Sequence edits in a minibinder against the thyrostimulin beta-5 subunit

The target was the thyrostimulin beta-5 subunit of Conus victoriae.

Target sequence: TLVDPRTTLQCHVRSYTFRATKPPIVNENGDPVTCQGDVRVSSCWGRCDSSEIGDYKMPFKISNHPVCTYTGRVSRTVRLSQCAGYPDPTVQVFDATGCACQFCNSETQLCEKLNG

Starting binder sequence: NKRLKKYKKFIKEVLKELKKRGFSDDFFLDAIGFDLNNEKEAKQFIYNLAQIFFEQPQIMSMKEFLKIYKKVFYQ

The predicted pose of the binder on its target:
């Protein structure tokens, strides 16, 4: 099936695999203990079509800074595979169940100024 | 093109930090669908990264992400 680059480029749910690492600790014998493992998550990625007006005067202008973010998500706890001797070998991750372009809302989205 | 140079520098520093922490899945940071030599697209790529890290701090905390941002753009 031919893939239209513009549809592939738009905000969508996309899987990532990354190696999660927990902070190293020292066990009761004084030995360093590490914890890591590969984790696959679903997250949001892609372009948001907008006529960027510029945030030249309003760095957190909600109507002009759409971001690709989830419309729903579920949390889960993942046990990392390479954690021998580590007290809590788990991490919490989130999987997006839907993604859409949404205008900036500081309670749910990053609204920081990113211009130089 | 001053802003584009800073956007590209910032992206490079974020990737460096992720690799330093053992995050080596370059597919996650693949720029499929973005032309990073275009200022608007580089900015959108950065927003995508910011949003991912905001929603999944296990990859990189927003505090750490913003520290890199300030280093590049305020210095």

All structures and changes in binding were computed, and none was checked by experiment.

(1) The first variant put lysine in place of Leu66, a helix 4 residue with no lasting target contact. The edit was predicted to be harmful and was dropped. Lys66 formed a salt bridge with target Glu112 and touched Phe60 and Leu114, but the binder shifted, losing contacts with target Arg14 and Trp45. Those losses may have outweighed the new charge pair.

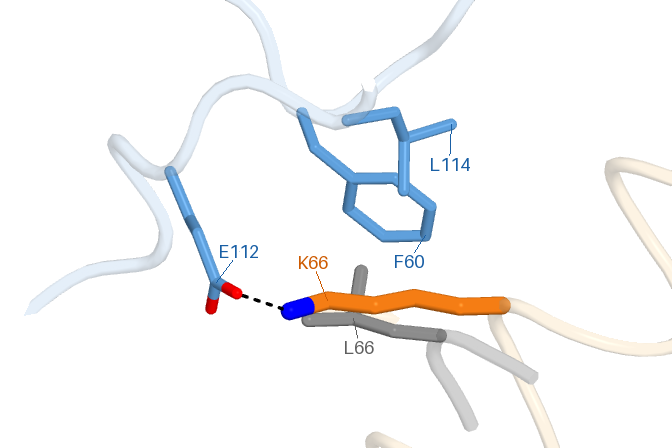
Lysine (orange) in place of Leu66 (gray), with target Phe60, Glu112 and Leu114 (blue). The close-ups each come from a single predicted structure, whose polar contacts are dashed; only those that persist from model to model count as bonds in the text.

(2) This variant had leucine in place of Ala50 and tyrosine in place of both Ile52 and Glu55 in helix 3, plus phenylalanine in place of loop residue Ile59. The original residues had, respectively, grazed target Leu110, lain against Tyr16 and Trp45, touched Tyr70, and met Phe18. The set was predicted to be very harmful and was discarded. No reliable binding arrangement emerged, possibly because the larger side chains crowded the interface.

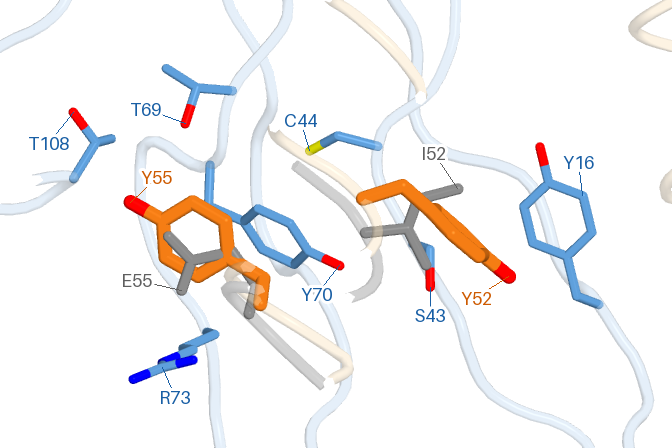
Tyrosines in place of Ile52 and Glu55, with target Tyr16, Tyr70 and Arg73.

(3) Helix 1 received arginine in place of Tyr7, which had no persistent contact with the target. Predicted to be helpful, the edit entered the working design. Arg7 hydrogen-bonded to the backbone of target Gly116, while contacts appeared elsewhere with target Trp45 and His65. A flexible side chain may have suited the end of the target chain better than an aromatic ring.

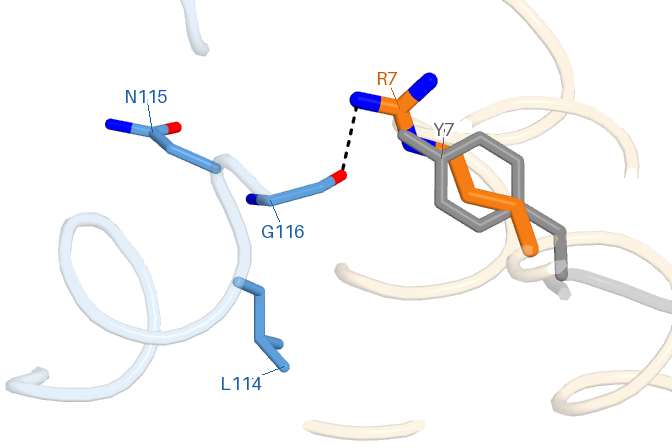
Arginine in place of Tyr7, with target Leu114, Asn115 and Gly116.

(4) Histidine was tried in place of Phe73, which rested on target Gly116 from helix 4. This was predicted to be harmful, so phenylalanine stayed. His73 lay against target Asn115 instead, and hydrogen bonds from the binder backbone to target Arg14, Thr17 and Arg19 were lost. The smaller, more polar ring may have seated the binder differently.

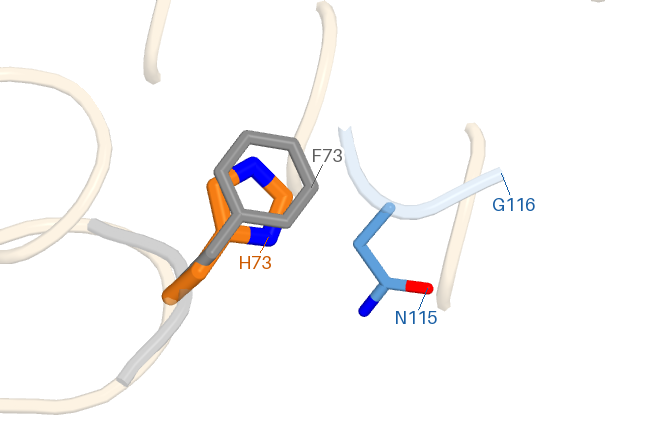
Histidine in place of Phe73, with target Asn115 and Gly116.

(5) The edits were asparagine in place of Arg3 (helix 1), methionine in place of Asp30 (helix 2), valine in place of Gln44 (helix 3) and phenylalanine in place of Gln56 (loop). Arg3 had touched target Gly116, Asp30 had paired with target Arg14, and the glutamines had hydrogen-bonded to the target backbone at Cys48 and Phe94, respectively. Together the edits were predicted to be severely harmful, and none was kept. The binder could not be placed reliably, perhaps because nonpolar side chains could not replace those polar bonds.

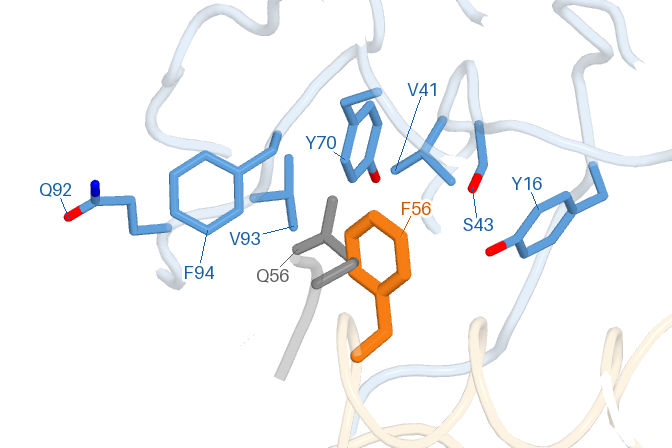
Phenylalanine in place of Gln56, with target Val41, Val93 and Phe94.

(6) This variant carried aspartate in place of Arg21 (helix 1), histidine in place of both Phe23 (loop) and Ile52, and tryptophan in place of Asp30. Arg21 had shared a backbone hydrogen bond with target Arg19, and Phe23 had lain against target Tyr16 and Phe18. Ile52 and Asp30 had touched target Trp45, with Asp30 also bridging to target Arg14. The combination was predicted to be strongly harmful and was rejected. Its position on the target was uncertain, plausibly through loss of both nonpolar packing and the salt bridge.

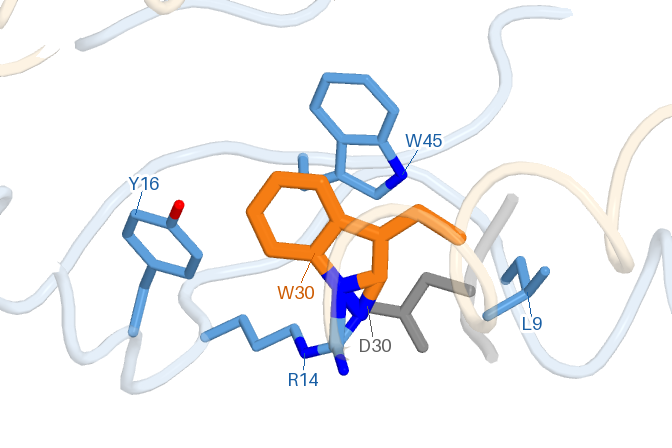
Tryptophan in place of Asp30, with target Leu9, Arg14, Tyr16 and Trp45.

(7) The next variant had methionine in place of Phe23, glutamate in place of Asp26 (helix 2), aspartate in place of Gln44 and leucine in place of Glu55. The old residues had engaged, in order, target Tyr16 and Phe18, Arg14 and Arg40, the Cys48 backbone, and Tyr70 and Arg73. The set was predicted to be helpful, and all four edits joined the working design. Met23 kept target Tyr16, Glu26 kept the salt bridge to target Arg40, and Asp44 only brushed target Cys48 and His65. Leu55 settled among target Ser43, Tyr70, Arg73, Phe94 and Ala96. This largely nonpolar patch probably suited leucine better than glutamate, although no variant isolated that edit.

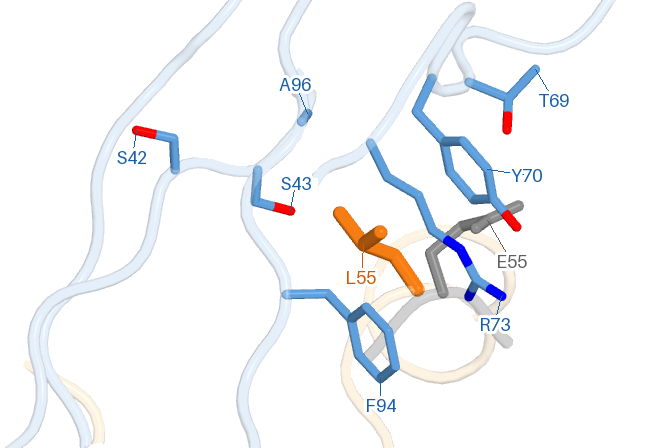
Leucine in place of Glu55, with target Ser43, Tyr70, Arg73, Phe94 and Ala96.

(8) In helix 3, tyrosine stood in place of Lys40, which had skimmed target Cys48 and Ser50. The edit was predicted to be harmless but offered no gain and was not adopted. Tyr40 reached target Phe60 and Lys61, a contact possibly offset by the lost salt bridge between binder Glu41 and target Arg47.

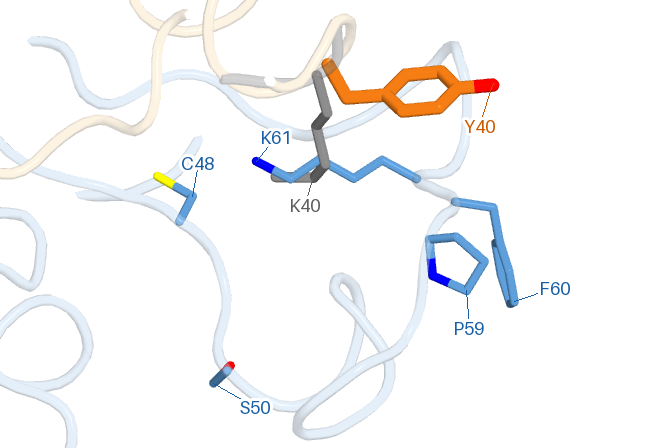
Tyrosine in place of Lys40, with target Cys48, Ser50, Phe60 and Lys61.

(9) Methionine went in place of Arg7, which by now had no stable target contact. The exchange was predicted to be harmless, and the working design stayed as it was. Met7 made no lasting contact either, suggesting that the earlier gain owed something to removing tyrosine.

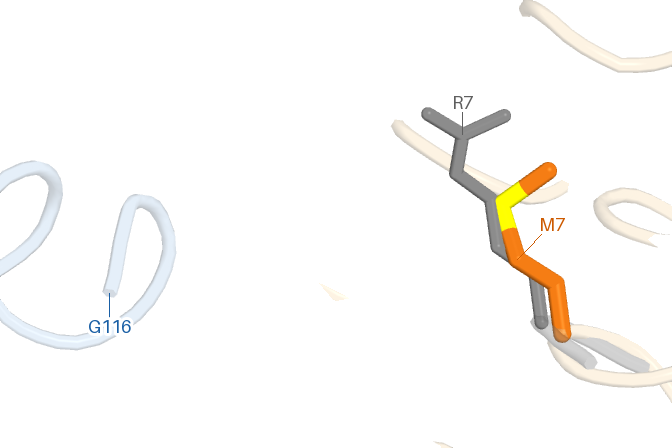
Methionine in place of Arg7, with target Gly116.

(10) Helix 2 received methionine in place of Phe27 and tryptophan in place of Gly33, alongside serine in place of Lys43 (helix 3) and leucine in place of Gln56. Phe27 had rested on target Tyr16 and Trp45, the Gly33 backbone had bonded to target Arg47, and Lys43 had grazed target His65. Gln56 had touched target Phe18 and Val93 and bonded to the Phe94 backbone. Predicted to be very harmful, the variant was set aside. It gave no trustworthy complex; losing the aromatic ring or the glutamine amide could have contributed.

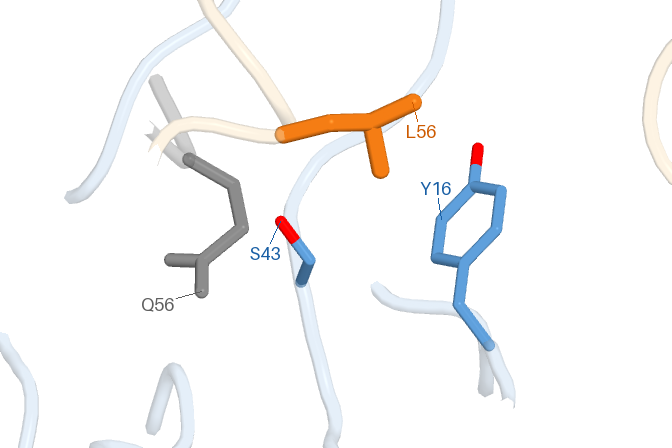
Leucine in place of Gln56, with the old binder overlaid on the new pose beside target Tyr16 and Ser43.

(11) Isoleucine was put in place of Tyr69, which leaned on target Leu114 from helix 4. This edit was predicted to be harmless, though it was not carried forward. Ile69 scarcely reached target Leu114, implying that close packing by this binder residue mattered little.

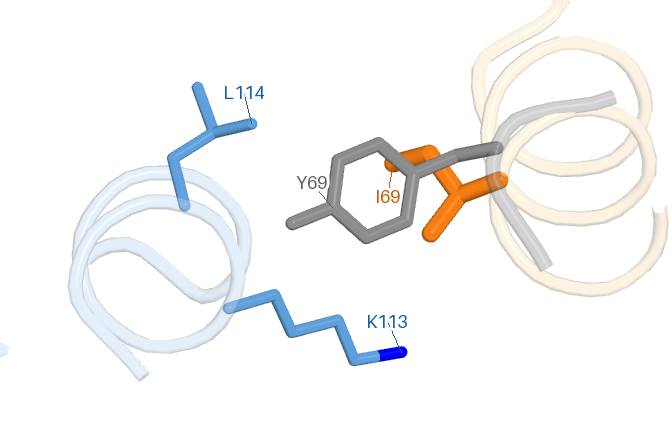
Isoleucine in place of Tyr69, with target Lys113 and Leu114.

(12) This variant combined phenylalanine in place of loop residue Ser24, isoleucine in place of Asp30, and tryptophan in place of both Gln56 and Ile59. Ser24 had hydrogen-bonded to target Thr17, Asp30 had bonded to target Arg14 and Tyr16, Gln56 had held the target Phe94 backbone, and Ile59 had touched target Phe18. The edits were predicted to be highly harmful and were abandoned. No dependable pose was found, perhaps because bulky hydrophobic groups had replaced closely fitted polar ones.

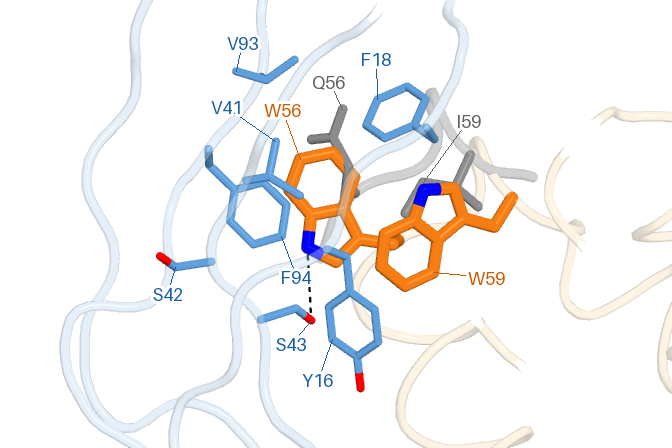
Tryptophans in place of Gln56 and Ile59, with target Phe18, Val41, Val93 and Phe94.

(13) Threonine was tested in place of Arg7, still without a consistent target partner. It was predicted to be harmless, with no advantage, and arginine remained. Thr7 also formed no steady contact, so neither length nor charge seemed necessary here.

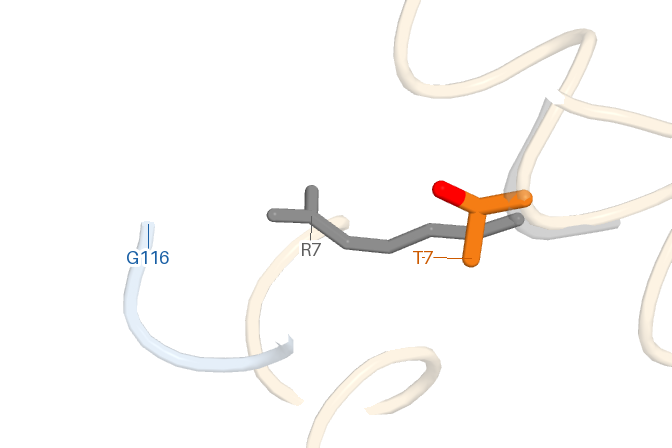
Threonine in place of Arg7, with target Gly116.

(14) Helix 3 took lysine in place of Ala50, which sat against target Leu110. The edit was predicted to be slightly helpful and became part of the working design. Lys50 kept that contact and added a hydrogen bond to the backbone of target Glu112. Its long hydrocarbon stem probably preserved the packing while its amine reached a carbonyl.

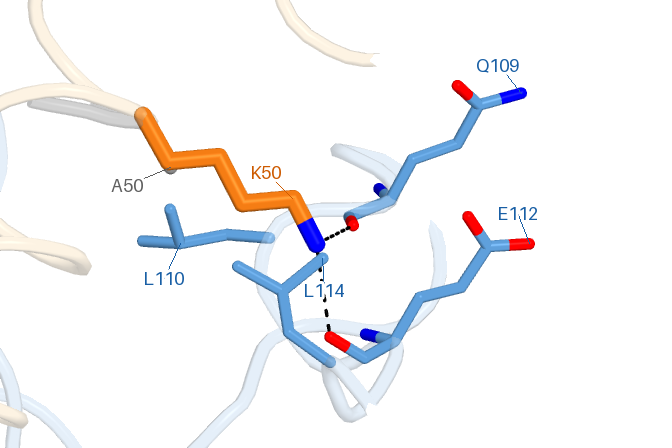
Lysine in place of Ala50, with target Leu110 and Glu112.

(15) Glutamine was introduced in place of Phe54, a helix 3 residue lying against target Thr108 and Gln109. Because this was predicted to be harmful, phenylalanine was retained. Gln54 still touched target Gln109 and hydrogen-bonded to the Thr108 backbone, but that bond apparently did not repay the loss of the broad ring.

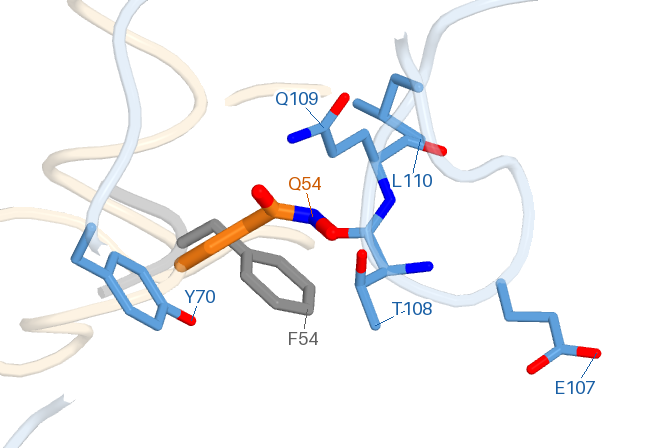
Glutamine in place of Phe54, with target Tyr70, Thr108 and Gln109.

The best design was variant 14, predicted to bind far better than the starting binder. It carried the new residues Arg7, Met23, Glu26, Asp44, Lys50 and Leu55.

Final binder sequence: NKRLKKRKKFIKEVLKELKKRGMSDEFFLDAIGFDLNNEKEAKDFIYNLKQIFFLQPQIMSMKEFLKIYKKVFYQ

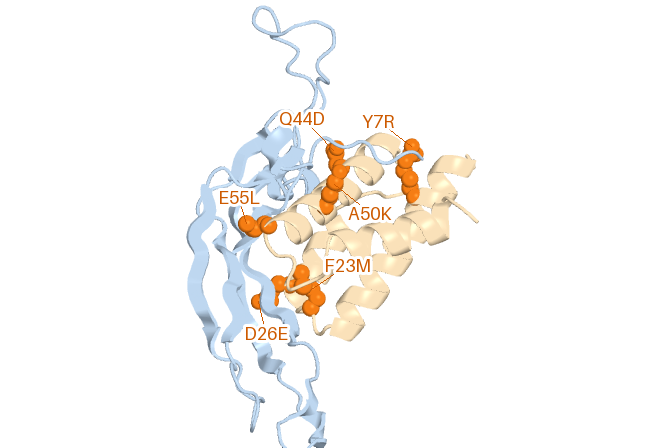
The final complex, with the target pale blue, the binder pale orange and side chains that differ from the start as orange spheres.

The predictions favored nonpolar side chains over the target's aromatic residues: binder Phe27, Phe34, Phe45 and Ile52 around target Trp45, Met23 on target Tyr16, Ile59 on target Phe18, and Leu55 beside target Tyr70 and Phe94. They also preferred phenylalanine to glutamine at binder position 54 and, slightly, lysine to alanine at 50. Around this core, the favored design paired acidic Glu26, Asp30 and Glu41 with target arginines, and bonded Ser24, Asn48, Gln51 and Gln56 to the target backbone. Binder positions 7, 40 and 69 tolerated change.

The predictions disfavored lysine at binder position 66, histidine at 73 and, most strongly, combinations that replaced binder Asp30 or Gln56 with hydrophobic residues or Ile52 with an aromatic ring. Because those last edits always came in groups, their individual costs remained unknown.